The target is the Hcp1 family type VI secretion system effector.

Target sequence: MAADMFLKLEGVDGESKDDSHKKEIDVLSWSWGASQSGTGHVGGGSGAGKVSVQDLSVTKYVDSSSHLLLLDCCNGQHIKKGTLVVRKAGATPLEYIKLTMEDIIVSNIHTGGSGGEDRLTETITLNFSKFKYEYTPQKADGSGDGTKETGWDIAANKKV

Starting binder sequence: SNREILRRLQALRVELRRALGEAQAELRRRAGQGRKERRAREHVRNIQRIIAVLSIQIAFFRRLVAAE

Predicted starting complex, target first:
């Protein structure tokens, strides 16, 4: 059993054939985090107590979305909304992690090594101004057990 | 398709090579202007990095298309 992971970016089609996530980007791996700076004394915009949210890092195969992502990285074009979904596979699939992002910029792209396959991988990073993170724990019968959520407006440094 | 991906990557590289020339000209105009020069230099480096990634992807997809 493996997790299924999908990234939806408005205006950017990937190649997913999943019934619930058609034309989204299939995700091979992701990482994301946030930290709080206790020593934000450097220059303007880094006041004490501002949350430092790590860009979302996503590894994917190079696919039909790749040229648009490269262009967006180059010109700083904002993508209005995007959603990363992590779904437990199995008899009762559960989308137990959902990260919704707004005002997204592709902040970095680099090509990863091919493991001898005939497919090329790339890692992209996404910077965004707002997010909502949802976690749904799974009950013993496989169904969801109440969604827990948090949201943050990074630019305004406040909960949303 | 692989051929469609290749076409789009190649078209983008043509556009980015033009954009690089423009960014390099802007960097020359900003010489000695402190923060403006640093921003212009960063923009040139970013385009160069993207072109490098793009060229790797193009080379890969040329091999895939040639094998079809």
């Amino acid at each position: 059993m493996a997790a299924d992971m999908f990234l939806k970016l408005e205006g950017v089609d990937g190649e997913s054939k999943d019934d619930s996530h058609k034309k989204e980007i299939d995700v091979l791996s992701w990482s994301w985090g946030a930290s709080q700076s206790g020593t934000g004394h450097v220059g303007g915009g880094s006041g004490a107590g501002k949350v430092s949210v790590q860009d979302l890092s996503v590894t994917k195969y190079v696919d039909s979305s790749s040229h648009l992502l490269l262009l967006d990285c180059c010109n700083g074009q904002h993508i209005k909304k995007g959603t990363l979904v992590v779904r437990k596979a199995g008899a009762t699939p559960l989308e137990y992690i959902k990260l919704t992002m707004e005002d997204i910029i592709v902040s970095n792209i680099h090509t990863g090594g091919s493991g001898g396959e005939d497919r090329l991988t790339e890692t992209i990073t996404l910077n965004f101004s707002k997010f909502k993170y949802e976690y749904t724990p799974q009950k013993a019968d496989g169904s969801g057990d109440g969604t827990k959520e948090t949201g943050w407006d990074i630019a305004a440094n406040k909960k949303v | 398709s692989n051929r469609e991906i290749l076409r789009r990557l190649q078209a983008l590289r043509v556009e980015l090579r033009r954009a690089l020339g423009e960014a390099q000209a802007e960097l020359r105009r900003r010489a000695g202007q402190g923060r403006k020069e640093r921003r212009a230099r960063e923009h040139v480096r970013n385009i160069q990095r993207i072109i490098a990634v793009l060229s790797i992807q193009i080379a890969f997809f040329r091999r895939l298309v040639a094998a079809e």

No experiment stands behind the structures or binding outcomes described here; all are computed predictions.

## Variant 1: I50V+F61W

Predicted binding deteriorated after I50V+F61W. In the binder's second helix, Ile50 had rested against target Leu70 and Cys73, and Phe61 against target Val62. The variant gave no reliable pose, so its contacts were unknown. Tryptophan may have been too bulky beside Val62, but the two effects could not be separated. The starting design remained the current lead.

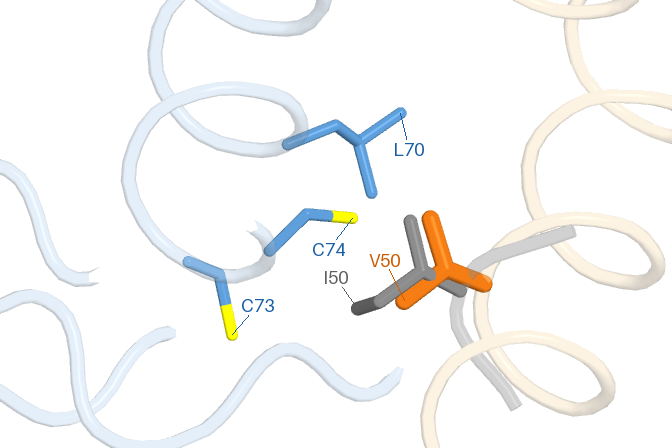
I50V near target Leu70, Cys73 and Cys74, with the old side chain gray, the new one orange and target residues blue. These views use one predicted model apiece and draw its polar contacts as dashes; only those that persist from model to model count as bonds in the text.

## Variant 2: I50K+F61I

Under I50K+F61I, modelled affinity moved downward, and the binder could not be placed with confidence. Lysine put a charge where Ile50 had met the nonpolar target residues Leu70 and Cys73, while isoleucine replaced the aromatic ring beside target Val62. Burying a charge and giving up packing surface are both usually costly, so either could have contributed.

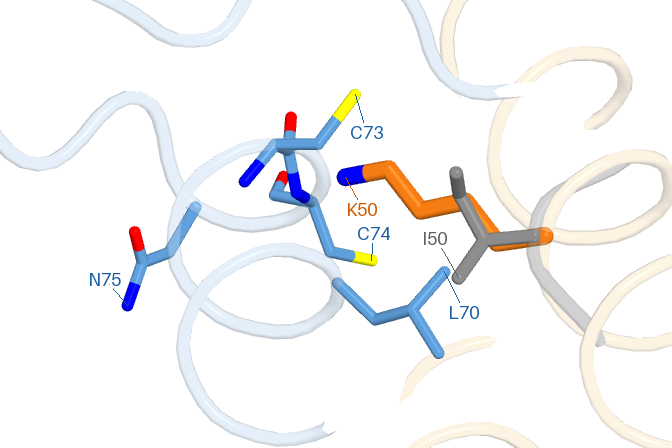
I50K overlaid on the earlier pose, near target Leu70, Cys73, Cys74 and Asn75.

## Variant 3: I5L+L54Y

Carrying I5L+L54Y, the modelled complex appeared less stable than the current lead. Ile5, in the binder's first helix, had leaned on target Asp63, and Leu54, in the second, had only grazed target Leu70. No dependable pose emerged. Perhaps position 54 lacked room for a tyrosine ring, though the altered branching at position 5 may also have mattered.

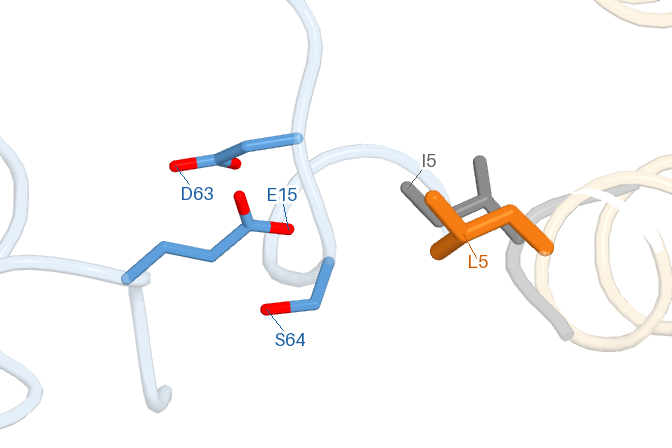
I5L overlaid on the earlier pose, near target Glu15, Asp63 and Ser64.

## Variant 4: R49W+L54I

The predicted outcome of R49W+L54I was a loss of binding. Binder Arg49 and Leu54 had made only glancing contact with target Asn108 and Leu70, respectively, and the new arrangement was uncertain, so the contacts explained little. In general, tryptophan lacks arginine's flexible polar reach, and isoleucine suits a helix less well than leucine.

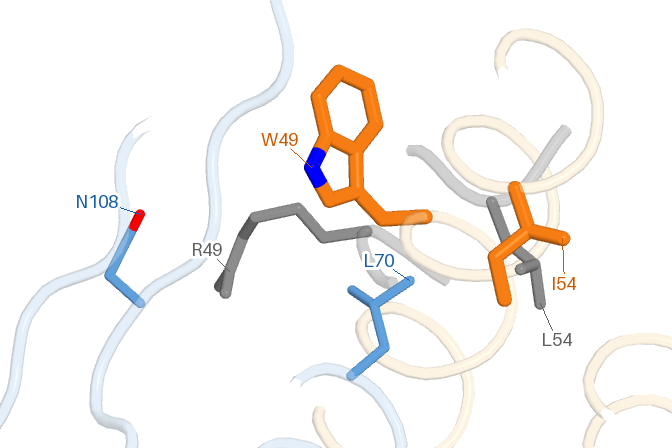
R49W+L54I with target Leu70 and Asn108.

## Variant 5: R8W+R49Q

The R8W+R49Q variant was predicted to bind less tightly than the current lead. Binder Arg8 had lain against target His67, with binder Arg49 at the fringe of target Asn108. A rigid indole may have fitted poorly beside His67, or glutamine may have been too short at position 49; without a trustworthy pose, both remained possible.

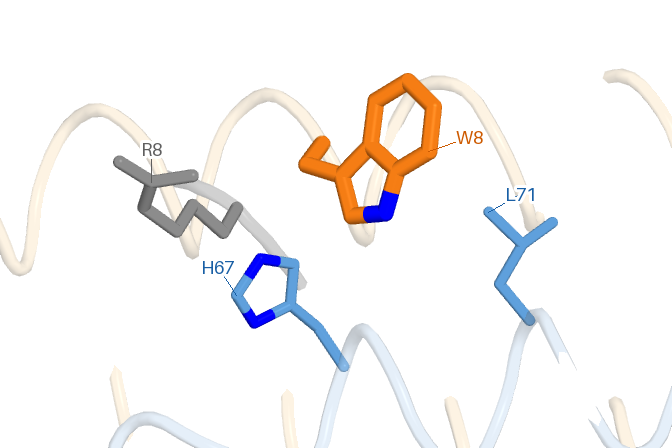
R8W with target His67 and Leu71.

## Variant 6: I56Q

Computed binding improved after I56Q, and this variant became the current lead. Position 56, in the binder's second helix, only brushed target Thr111 both before and after the mutation. The new contact appeared elsewhere, as a hydrogen bond from binder Asn46 to the backbone of target Cys74.

A polar amide plausibly suited the neighborhood of a threonine hydroxyl better than isoleucine did, and the helix may have settled differently as a result. The gain belonged to I56Q, although its local contacts did not explain it.

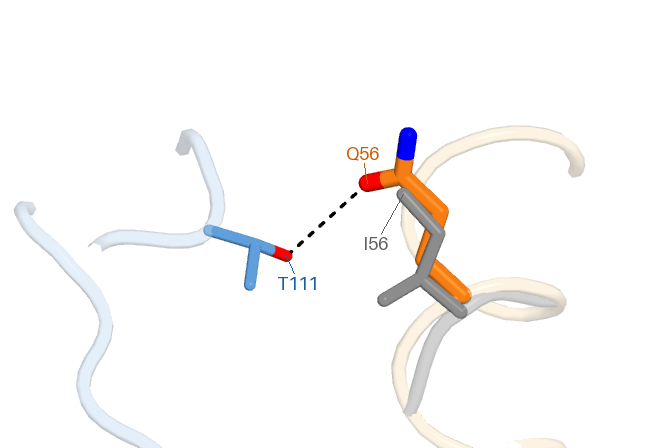
I56Q beside target Thr111.

## Variant 7: N46H

Under N46H, predicted affinity fell sharply. Binder Asn46 had supplied the hydrogen bond to the backbone of target Cys74, and with histidine there was no convincing pose. Histidine can also form hydrogen bonds, but its larger ring holds the polar atoms differently. Because a backbone partner has little freedom to adjust, that geometry probably mattered.

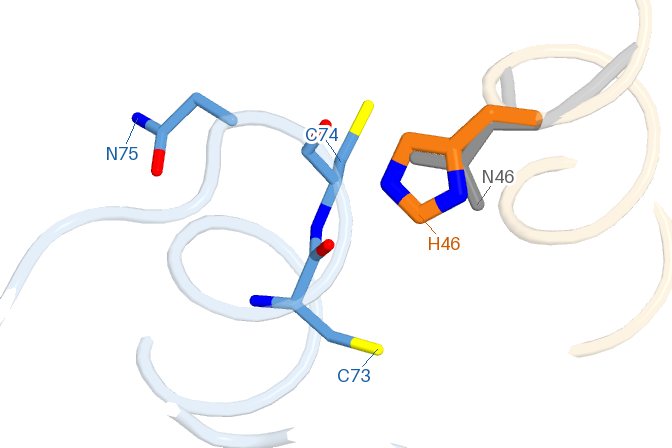
N46H overlaid on the earlier pose, near target Cys73, Cys74 and Asn75.

## Variant 8: L12P+F60V

With L12P+F60V, the computed complex appeared far less stable than the current lead and had no well-defined arrangement. Binder Leu12 had touched target His67 and Leu71, while binder Phe60 had covered the target loop at Asp118, Arg119 and Leu120. Proline probably distorted the first helix, and valine could hardly span the surface that a phenyl ring had covered.

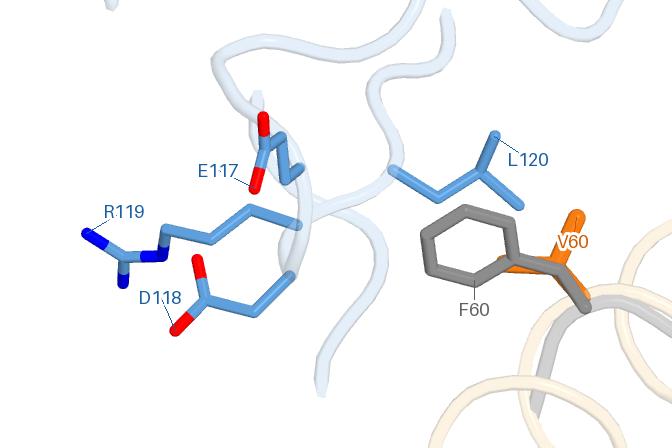
F60V overlaid on the earlier pose, near target Glu117, Asp118, Arg119 and Leu120.

## Variant 9: L16M+Q57V

L16M+Q57V brought a large loss of predicted binding. Binder Leu16 had contacted target Cys74, and binder Gln57 had lain against target Val62 and Leu120 while hydrogen bonding to Glu122. The new contacts could not be read. Valine offers neither glutamine's length nor its amide, a likely cost, though the more flexible methionine could have added to it.

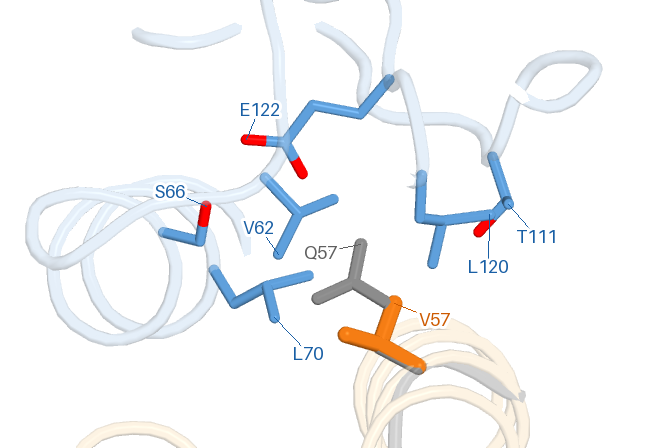
Q57V overlaid on the earlier pose, with target residues including Val62, Leu120 and Glu122.

## Variant 10: L16Y+F61L

The L16Y+F61L variant was expected to bind far less tightly than the current lead, and its placement was unresolved. Binder Leu16 had met target Cys74, and binder Phe61 had reached both Val62 and Leu120 of the target. Tyrosine may have crowded one end of the interface while leucine underfilled the other.

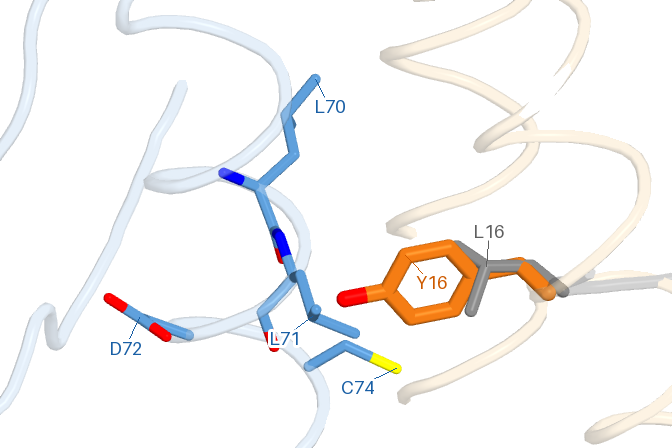
L16Y overlaid on the earlier pose, near target Leu70, Leu71, Asp72 and Cys74.

## Variant 11: R49P+V53L

Modelled binding deteriorated severely after R49P+V53L, leaving no reliable pose. In the current lead, Arg49 hydrogen bonded to target Asn108 and the backbone of Ile109, and binder Val53 sat against target Leu70. Proline cannot make those bonds and tends to break helices, so it was the likelier cause, but leucine's extra bulk was not tested separately.

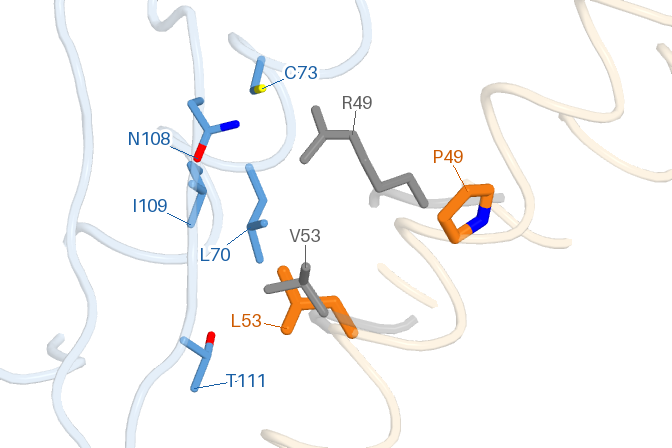
R49P+V53L with target Leu70, Cys73, Asn108, Ile109 and Thr111.

## Variant 12: R8T

Under R8T, computed affinity dropped steeply. Binder Arg8 had lain along target His67 and hydrogen bonded to the backbone of target Ser64; the threonine variant could not be positioned reliably. Threonine is short and branches close to the backbone, so it probably lacked the reach to cover this patch, besides being a poorer helix former.

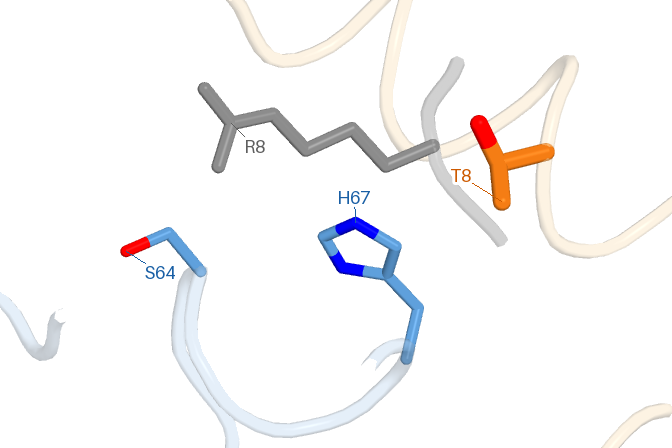
R8T with target Ser64 and His67.

## Variant 13: V53N

Carrying V53N, the predicted complex appeared much less stable than the current lead. Binder Val53 had made a hydrophobic contact with target Leu70, and no credible pose remained without it. Asparagine is similar in size but polar, which suggested a penalty for drawing an amide out of water to face a leucine that cannot hydrogen bond with it.

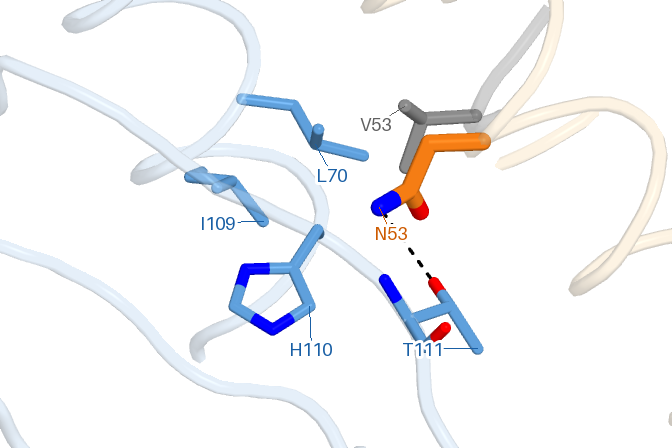
V53N with target Leu70, Ile109, His110 and Thr111.

## Variant 14: L9A+L12V

The computed outcome of L9A+L12V was a heavy loss of binding, with no settled pose. Both binder leucines had contacted target His67, and Leu12 had also reached target Leu71. Alanine may have removed needed packing at position 9, or valine's branching may have suited the helix poorly at position 12. The pair did not show that both positions needed bulk.

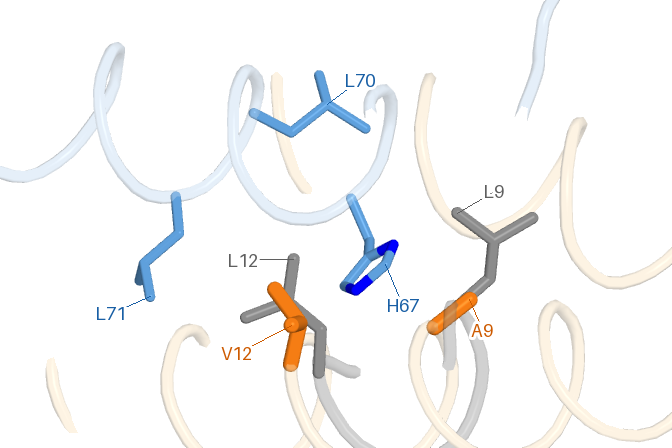
L9A+L12V with target His67, Leu70 and Leu71.

## Variant 15: L9F+L16P

The L9F+L16P variant was predicted to bind much more weakly than the current lead. Binder Leu9 had rested on target His67 and binder Leu16 on target Cys74, but their replacements could not be placed. Proline lacks the backbone hydrogen that a helix relies on and probably disrupted the first helix, obscuring any effect of phenylalanine.

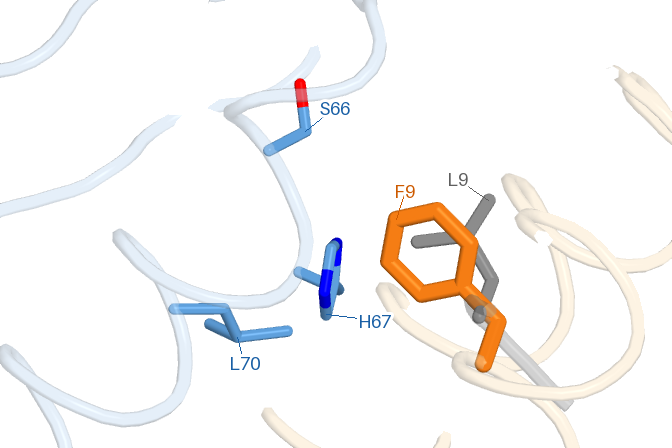
L9F with target Ser66, His67 and Leu70.

## Variant 16: R8L+L54A

Predicted binding improved after R8L+L54A, and both mutations joined I56Q in the current lead. Binder Leu8 gave up arginine's hydrogen bond to the backbone of target Ser64 but nestled against Ser64 and His67. Binder Ala54, like the leucine before it, only skimmed target Leu70.

The hydrogen bond was therefore dispensable in this setting. Leucine may have offered the reach that threonine lacked without the bulk of tryptophan. Alanine favors helices and may have eased crowding at position 54, consistent with the poorer tyrosine and isoleucine variants. Neither mutation could be credited alone.

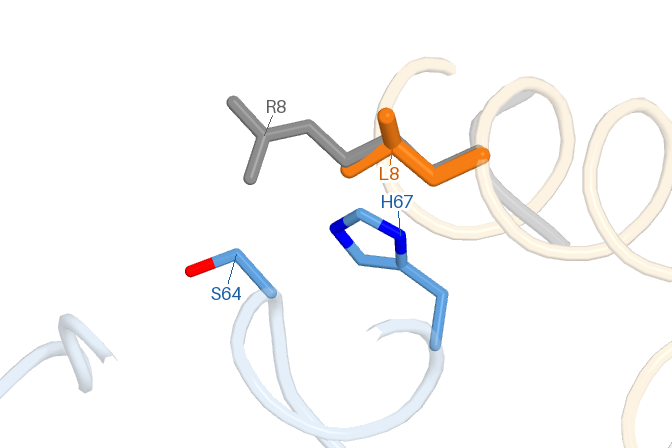
R8L with target Ser64 and His67.

## Variant 17: L12A+I50V

Under L12A+I50V, modelled affinity moved upward, and both mutations were carried into the current lead. Binder Ala12 kept the contacts with target His67 and Leu71 but no longer reached Leu70, while binder Val50 retained those with target Leu70, Cys73 and Cys74. Elsewhere, binder Leu9 gained contact with target Ser66 and binder Leu16 with target Leu71, although binder Asn46 lost its bond to the backbone of target Cys74.

Smaller side chains may have let neighboring residues settle closer to the target. I50V had also been part of the poorer variant 1, so its partner mutation or the surrounding sequence presumably made the difference.

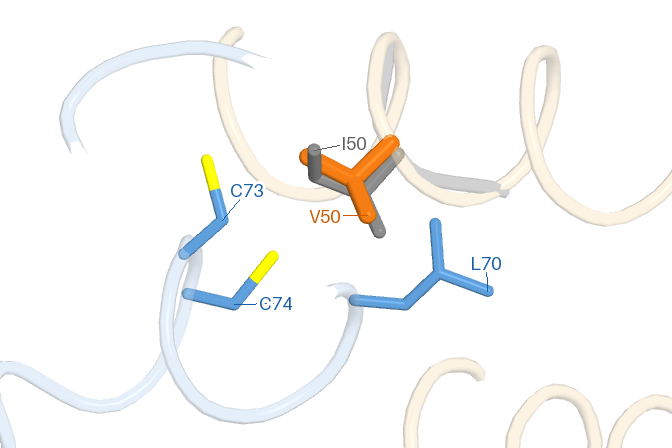
I50V with target Leu70, Cys73 and Cys74.

## Variant 18: Q10E+Q57M

With Q10E+Q57M, the modelled complex appeared about as stable as the current lead, which was retained. Binder position 10 had no persistent target contact in either form. Binder Met57 still touched target Val62 and Leu120, added Leu70 and Thr111, and lay against Glu122 without glutamine's hydrogen bond. Binder Val53 gained target His110, while binder Leu9 lost target Ser66. Broader packing may have offset the missing bond, something the short valine of variant 9 was unlikely to manage.

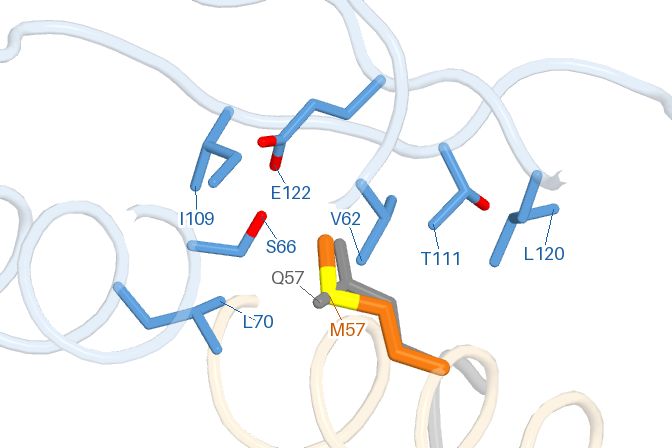
Q57M with target residues including Val62, Leu70, Thr111, Leu120 and Glu122.

## Variant 19: L9Y+A54I

L9Y+A54I produced a large loss of predicted binding and was set aside. Binder Leu9 had fitted against target Ser66 and His67, with binder Ala54 just grazing target Leu70. No reliable pose survived the enlargement of both side chains. Crowding at either site was plausible, and each had carried an aromatic residue in an earlier, poorer pair.

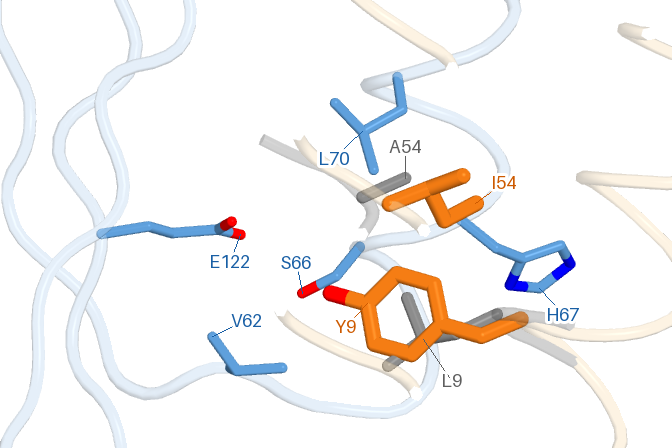
L9Y+A54I with target Val62, Ser66, His67, Leu70 and Glu122.

## The final design and what the predictions favor

Variant 17 ranked best overall. It carried R8L+L12A+I50V+L54A+I56Q and was predicted to bind far better than the start, with a confidently modelled interface.

Final binder sequence: SNREILRLLQAARVELRRALGEAQAELRRRAGQGRKERRAREHVRNIQRVIAVASQQIAFFRRLVAAE

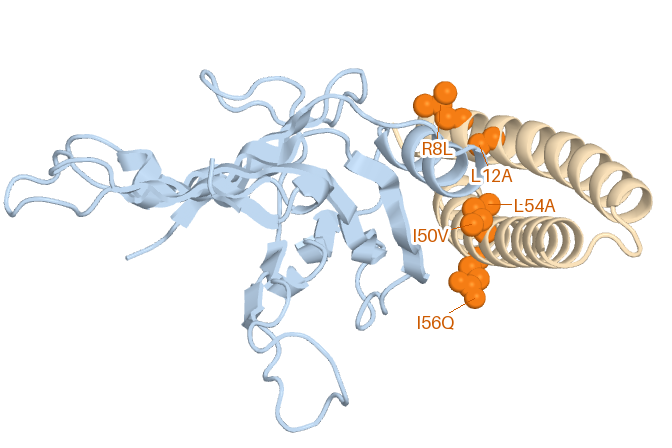
The whole final complex, with the target pale blue, the binder pale orange and side chains that differ from the start as orange spheres.

The predictions favored modestly sized nonpolar side chains along the target's stretch from Ser64 to Cys74. The binder's Leu8, Leu9 and Ala12 gathered around target His67, its Leu16 and Ile47 met target Cys74, and its Val50 and Val53 covered target Leu70, with a small Ala54 nearby. Aromatic rings were favored against the target loops, with binder Phe60 on Ser114 and Asp118 to Leu120, and binder Phe61 on Val62 and Leu120.

Polar binder residues bordered this core: Asn46 hydrogen bonded to the backbone of target Cys73, Arg49 to target Asn108 and the Ile109 backbone, Gln56 to target Thr111, and Gln57 to target Glu122. A long methionine also appeared tolerable at position 57.

The clearest things to avoid, each tested alone, were threonine at binder position 8, histidine at 46 and asparagine at 53. With less certainty, paired mutations argued against proline within either helix, a charge at 50, aromatic rings at 9 or 16, bulk at 54, a short side chain at 57 and replacing either interface phenylalanine.